# Residue replacements in a minibinder against DsrH

The target was the bacterial intracellular sulfur oxidation protein DsrH.

Target sequence: MLHTINKSSFERNSLKSCLNTIDDTSVVLLIEDGVISAAKNTNAPMIADLAAQGRVYALQGDVEARGISSKLADNIKLVDYAGFVDLVVEHGTAVSWV

Starting binder sequence: SSEGDTEAEKRRKKRKFLRFLRTFIRRYRRKLARDPNISERKRRRLEREIRRAERFIKKEGGRSFDELLNALPDYGLGDYLQDFRIINQ

The two are predicted to dock like this:
């Protein structure tokens, strides 16, 4: 299942709630302000185990717009527009966490 | 709804949405061509999605953005609008 998170862990518990709910086949895509949670100086430890499994993605345009490209935690996979489509092809229609 | 958008904004969103559908068509075809373990059920589903999207673009692609979006459910393409909104917010 594809899960999208659009708020940082400083604003909402949605990332934490998502991580408590997902199964072993699910992946997480950070979008909008949600990409802030993947910066090294934030709550990146929350996603570290999932990222090490190759299951954490961030939308490239949102990372660039927030100026955090050089600050991304290890193992975060950047996806562009086509990469998002590939995630939907593999995992199905996105489930949004707000 | 696209209420409040200018006509220029609607034309830009229409172009982006049609590009989004065409990207799905390409990636479905790529999946079909490259996955030797794809199930017959998934193969038939992806082929159906391609046919629906191509028919929609052919028949509805010249309409206004609002008319185009209102037609999506008639082709079984409603989920694509939800996914489009995620990446074009």
């Amino acid at each position: 299942m594809l899960h999208t998170i659009n708020k940082s862990s400083f604003e909402r518990n949605s990332l934490k709630s998502c991580l408590n709910t997902i199964d072993d086949t699910s992946v997480v895509l950070l979008i909008e302000d949600g990409v802030i949670s993947a910066a090294k100086n934030t709550n990146a430890p929350m996603i570290a185990d999932l990222a090490a499994q190759g299951r954490v993605y961030a939308l490239q345009g949102d990372v660039e717009a927030r100026g955090i490209s050089s600050k991304l935690a290890d193992n975060i996979k950047l996806v562009d527009y086509a990469g998002f489509v590939d995630l939907v092809v593999e995992h199905g229609t996105a489930v949004s966490w707000v | 709804s696209s209420e409040g958008d200018t006509e220029a904004e609607k034309r830009r969103k229409k172009r982006k949405f049609l590009r989004f559908l065409r990207t799905f068509i390409r990636r479905y075809r790529r999946k079909l061509a490259r996955d030797p373990n794809i199930s017959e059920r998934k193969r038939r589903r992806l082929e159906r999605e391609i046919r629906r999207a191509e028919r929609f673009i052919k028949k509805e692609g010249g309409r206004s953005f609002d008319e185009l979006l209102n037609a999506l459910p008639d082709y079984g393409l409603g989920d694509y609008l939800q996914d489009f909104r995620i990446i074009n917010q």

All structures and changes in binding were computed rather than measured experimentally.

## F20I+F24R

F20I+F24R ranked far worse than the starting binder, which remained the parent, the best design so far. In binder helix 1, Phe20 had rested against target Tyr81, Phe84 and Val85, and Phe24 against target Val85, Val88 and Val89. No reliable pose emerged, but a charged arginine plausibly suited that valine patch poorly.

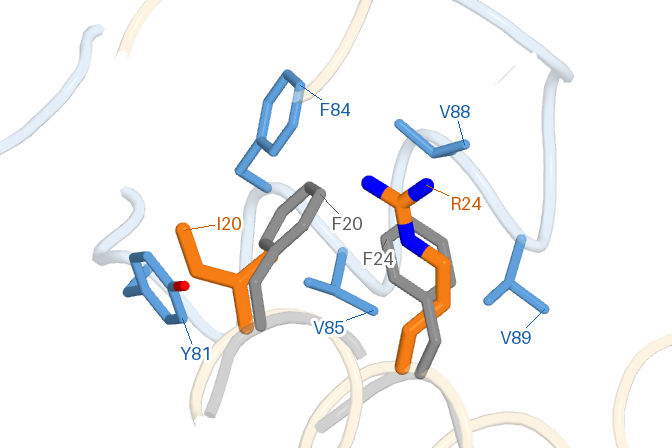
F20I+F24R is laid onto the parent's pose, with old side chains gray, new ones orange, and target Tyr81, Phe84, Val85, Val88 and Val89 blue. Only one of the repeated predictions is pictured each time, with dashes for its possible hydrogen bonds; the discussion ignores those that don't recur across predictions.

## K16H+R27L

Predicted affinity decreased sharply with K16H+R27L. In the parent's helix 1, Lys16 grazed target Tyr81, while Arg27 lay against target Val85 and formed a salt bridge with target Asp86. Leucine cannot pair with a charge, but without a dependable pose the cause stayed uncertain.

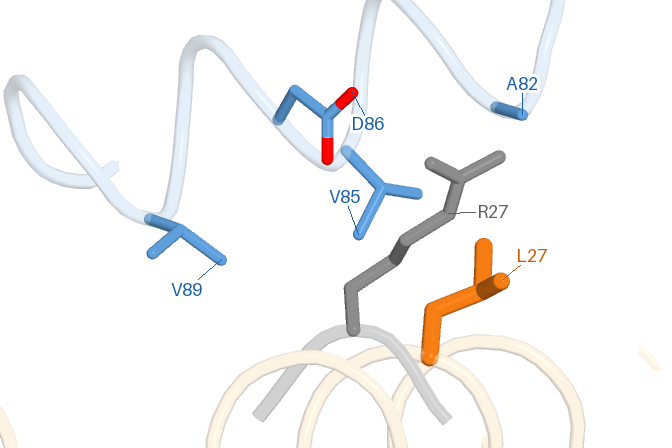
R27L is shown with target Ala82, Val85, Asp86 and Val89.

## F20E+Q89R

The F20E+Q89R design was predicted to bind far worse, and its placement was uncertain. Binder Phe20 had occupied a hydrophobic surface, where burying glutamate would probably be costly. The binder's terminal Gln89 had contacted target Glu32, but offering that acid an opposite charge did not rescue the design.

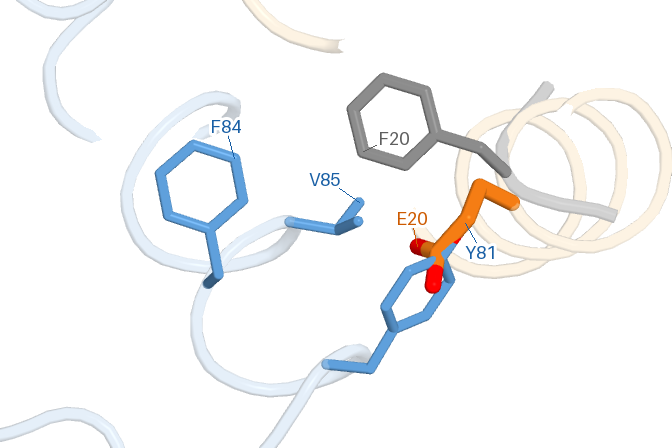
F20E is laid onto the parent's pose beside target Tyr81, Phe84 and Val85.

## K16G+F84E

With K16G+F84E, predicted affinity was lower. The pose changed, and binder Gly16 brushed target Val89 where Lys16 had brushed target Tyr81. Binder position 84, in helix 4, made no persistent target contact before or after. A flexible glycine or a lost aromatic ring may have unsettled the binder's own helices.

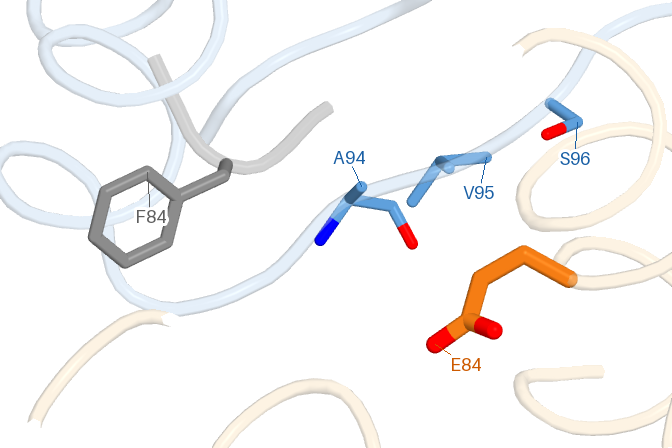
Binder F84E appears with target Ala94, Val95 and Ser96, with the parent laid onto the new pose.

## R27Y+N88Y

R27Y+N88Y ranked far worse than the parent. Tyrosine could not reproduce binder Arg27's salt bridge to target Asp86, while Asn88, in the binder's terminal loop, had no lasting contact to lose. Added bulk may have interfered, but there was no trustworthy pose to confirm it.

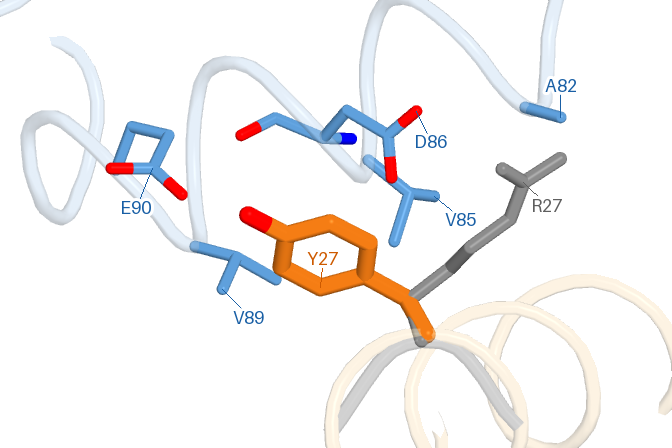
R27Y is laid onto the parent's pose near target Val85, Asp86 and Val89.

## K16M+I86L

Predicted affinity decreased with K16M+I86L. In binder helix 4, Ile86 had packed against target Ile31 and Phe84, whereas leucine kept only Ile31. Binder position 16 also lost its faint target contact, and binder Phe20 left target Val85. Isoleucine and leucine are the same size, so the position of the branch may have mattered.

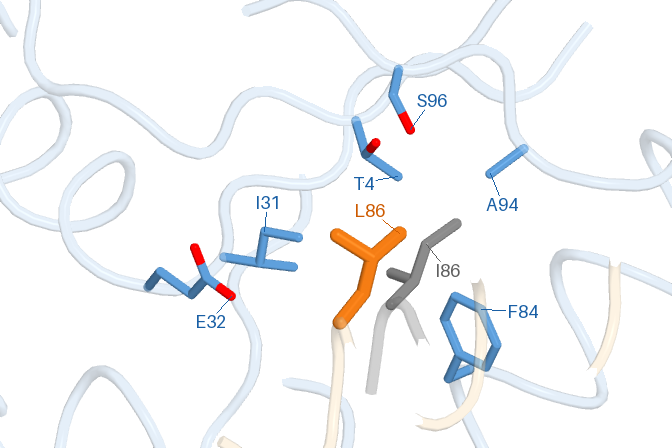
I86L is shown among target residues including Thr4, Ile31 and Phe84.

## Y28W+I86M

Y28W+I86M was predicted to bind worse. In binder helix 1, Trp28 met target Val89 just as tyrosine had. Binder Met86 kept target Ile31 and reached Thr4, but gave up Phe84. That loss echoed the leucine design, suggesting that isoleucine fitted this site more closely.

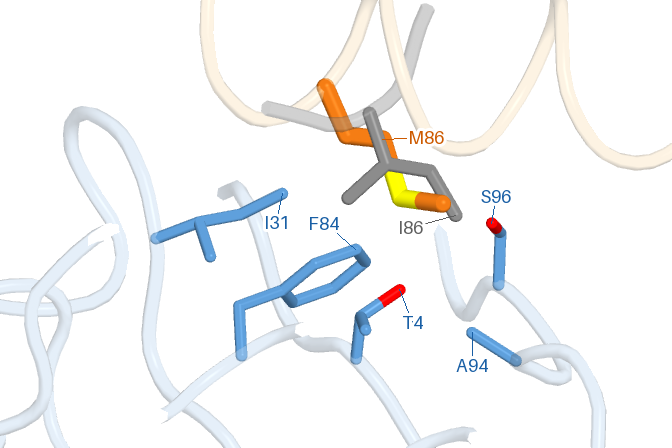
I86M appears with target Thr4, Ile31, Phe84, Ala94 and Ser96.

## F20Y+R27P

For F20Y+R27P, predicted affinity was far lower, and no convincing pose was found. Proline removed the binder's salt bridge to target Asp86 and, lacking a backbone amide hydrogen, probably distorted helix 1. Binder Tyr20 also added a hydroxyl where phenylalanine had met a hydrophobic surface, so either replacement could have contributed.

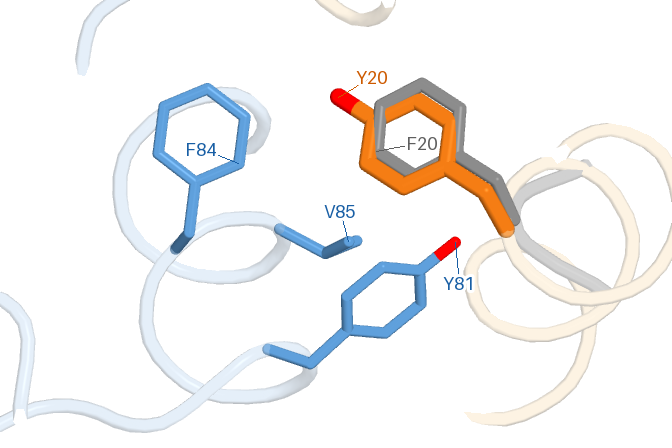
F20Y is laid onto the parent's pose beside target Tyr81, Phe84 and Val85.

## L69V+I87L

L69V+I87L ranked better and became the parent. In binder helix 4, Leu87 kept isoleucine's contacts with target Tyr81 and Phe84 and added Leu59, perhaps filling the hydrophobic site more fully. Binder position 69, in helix 3, had no consistent target contact in either form, though an indirect effect was possible.

Elsewhere, binder Lys42 reached target Glu90, and hydrogen bonds formed from binder Arg45 to the target Val89 backbone and between binder Asp79 and target Thr93. Binder Phe20 lost its packing against target Phe84 and Val85.

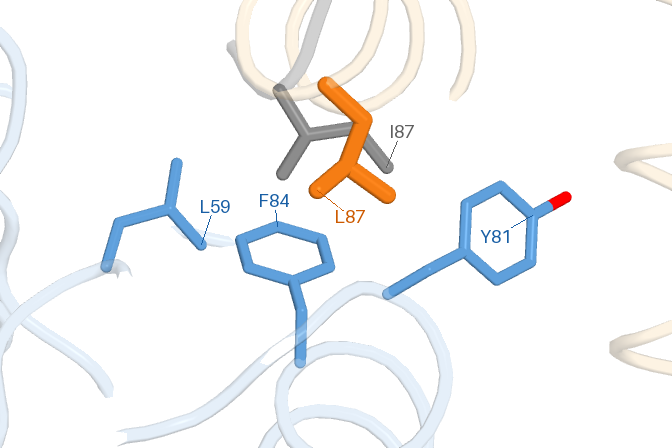
I87L is shown with target Leu59, Tyr81 and Phe84.

## F24L+L68I

Predicted affinity increased with F24L+L68I, and both replacements were carried forward. Binder Phe24 had covered target Val85 and Val88 in the parent, but leucine retained only Val88, and binder Phe20 stopped packing against target Tyr81. Binder position 68, in helix 3, stayed outside the interface. These contacts did not explain the gain.

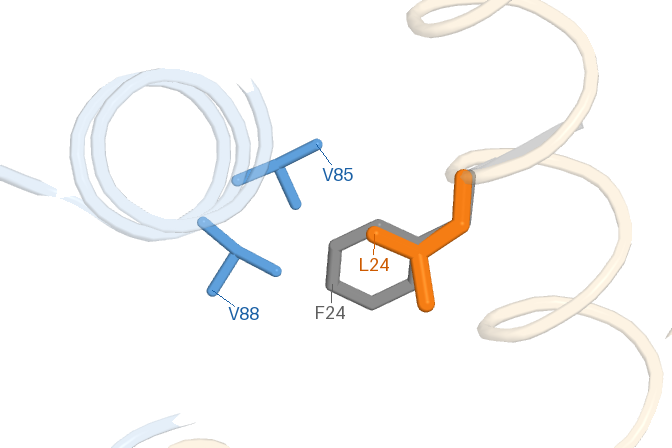
F24L appears beside target Val85 and Val88.

## R27G+Q89Y

R27G+Q89Y left predicted affinity essentially unchanged, so the parent was kept. Binder Gly27 gave up arginine's contacts with target Val85 and Asp86 and merely grazed Val89. Binder Tyr89, like the parent's glutamine, only brushed target Glu32. Binder Phe20 regained target Phe84 and Val85, while the hydrogen bonds from binder Arg45 and Asp79 disappeared. The salt bridge therefore seemed dispensable here, perhaps because packing compensated.

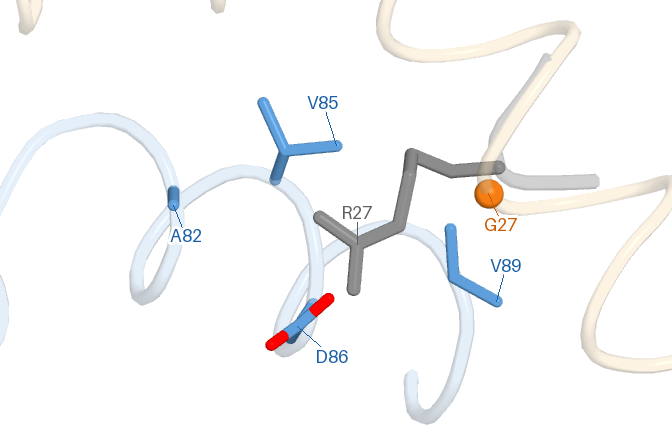
R27G is shown with target Ala82, Val85, Asp86 and Val89.

## K31Y+I86D

The K31Y+I86D design ranked far worse and could not be placed reliably. In binder helix 1, Lys31 had lain against target Val89 and paired with target Glu90. Tyrosine removed that positive charge, while binder Asp86 put a carboxylate where isoleucine had met target Ile31 and Phe84. Both were plausible penalties.

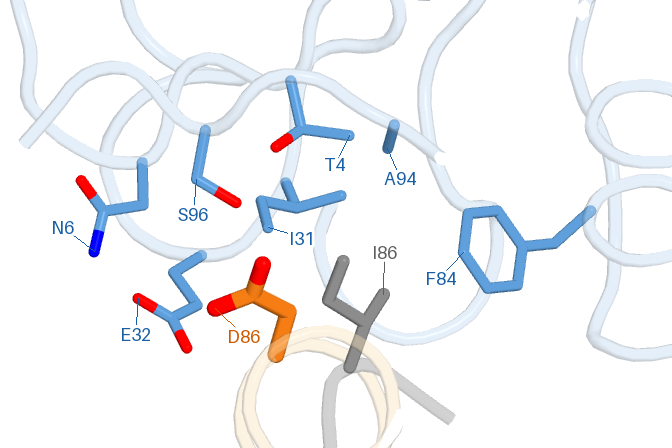
I86D appears among target residues including Thr4, Ile31, Glu32 and Phe84.

## Y80S+Q89R

Y80S+Q89R was predicted to bind much worse, with no clear pose. In binder helix 4, Tyr80 had leaned on target Thr93, a contact serine may have been too small to keep. Binder Gln89 had only skimmed target Glu32, although arginine there had now accompanied two large declines.

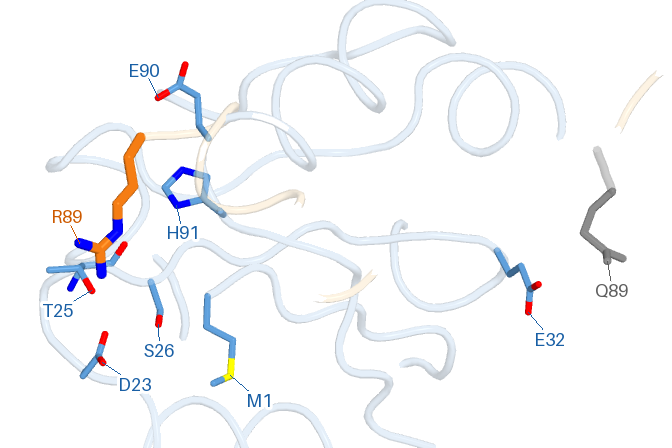
Q89R is laid onto the parent's pose, with target residues including Asp23, Glu32 and Glu90.

## D79H+D83T

Predicted affinity decreased steeply with D79H+D83T. Both aspartates in binder helix 4 had contacted target Thr93, with Asp79 hydrogen-bonding to it. Binder Asp83 had also touched target Phe84 and hydrogen-bonded to the target Ala94 backbone. The replacements probably disrupted this polar anchoring, though the pose was too uncertain to tell.

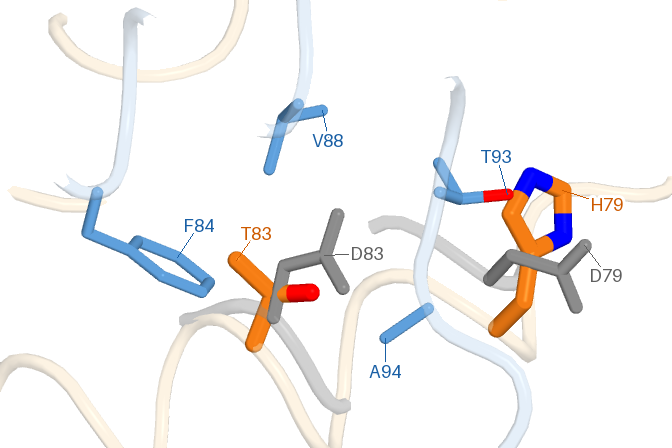
D79H+D83T is shown with target Phe84, Val88, Thr93 and Ala94.

## L46F+D79G

With L46F+D79G, predicted affinity was higher, and this design became the parent. In binder helix 2, Phe46 packed against target Val89, which leucine had scarcely reached. Binder Gly79 lost the hydrogen bond to target Thr93. Binder Phe20 and Leu24 settled onto target Val85 and binder Arg27 onto target Asp86, while binder Lys31 left target Val89. Added hydrophobic packing may have outweighed the lost bond, but neither replacement was tested alone.

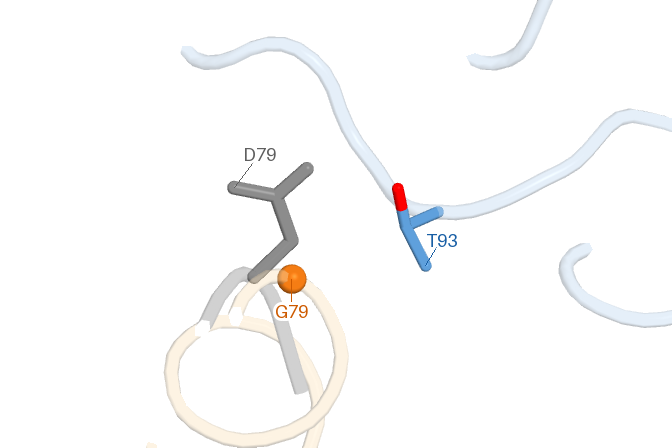
D79G appears beside target Thr93.

## L24M+D83H

L24M+D83H ranked far worse and was not kept. Binder Met24 only grazed target Val85, Val88 and Val89, where leucine had packed against the first two. Binder His83 kept target Phe84 but lost Val88, Thr93 and the Ala94 backbone hydrogen bond. Among other shifts, binder Gln82 switched its hydrogen bond from target Ser96 to that backbone, apparently without compensating. Together with the threonine design, this suggested that aspartate suited binder position 83.

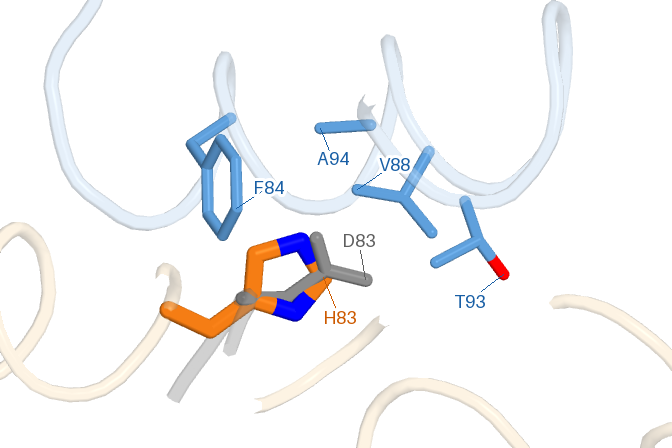
D83H is shown with target Phe84, Val88, Thr93 and Ala94.

## The final design

The best design carried F24L+L46F+L68I+L69V+D79G+I87L. It ranked far better than the starting binder, and its interface was predicted with confidence.

Final binder sequence: SSEGDTEAEKRRKKRKFLRFLRTLIRRYRRKLARDPNISERKRRRFEREIRRAERFIKKEGGRSFDEIVNALPDYGLGGYLQDFRILNQ

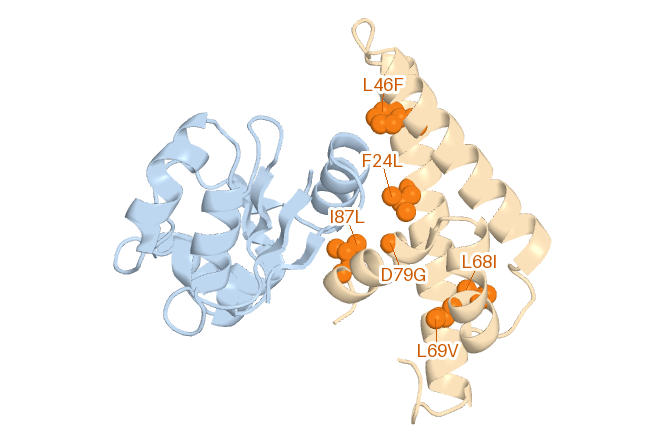
The whole final complex shows the target in pale blue and the binder in pale orange, with side chains that differ from the start as orange spheres.

## What DsrH wants from a binder

The predictions favored hydrophobic coverage of two adjoining surfaces. Binder Phe20, Thr23, Leu24, Tyr28, Phe46 and Tyr80 covered target Val85, Val88 and Val89. Binder Ile86 and Leu87 supplied branched aliphatic side chains to the site around target Ile31, Tyr81 and Phe84.

Among polar contacts, the predictions most clearly favored keeping binder Asp83, hydrogen-bonded to the target Ala94 backbone. Basic residues complemented the acidic rim: binder Arg27 paired with target Asp86, binder Lys31 and Lys42 paired with target Glu90, and binder Arg45 hydrogen-bonded to the nearby target backbone. Glycine was nevertheless tolerated at binder positions 27 and 79.

The predictions disfavored designs that put charge at binder positions 20, 24 or 86, proline in helix 1, serine at 80 or arginine at 89, and every design that replaced binder Lys16, Phe20, Asp83 or Ile86. Because replacements always came in pairs, each single-position preference remained an inference.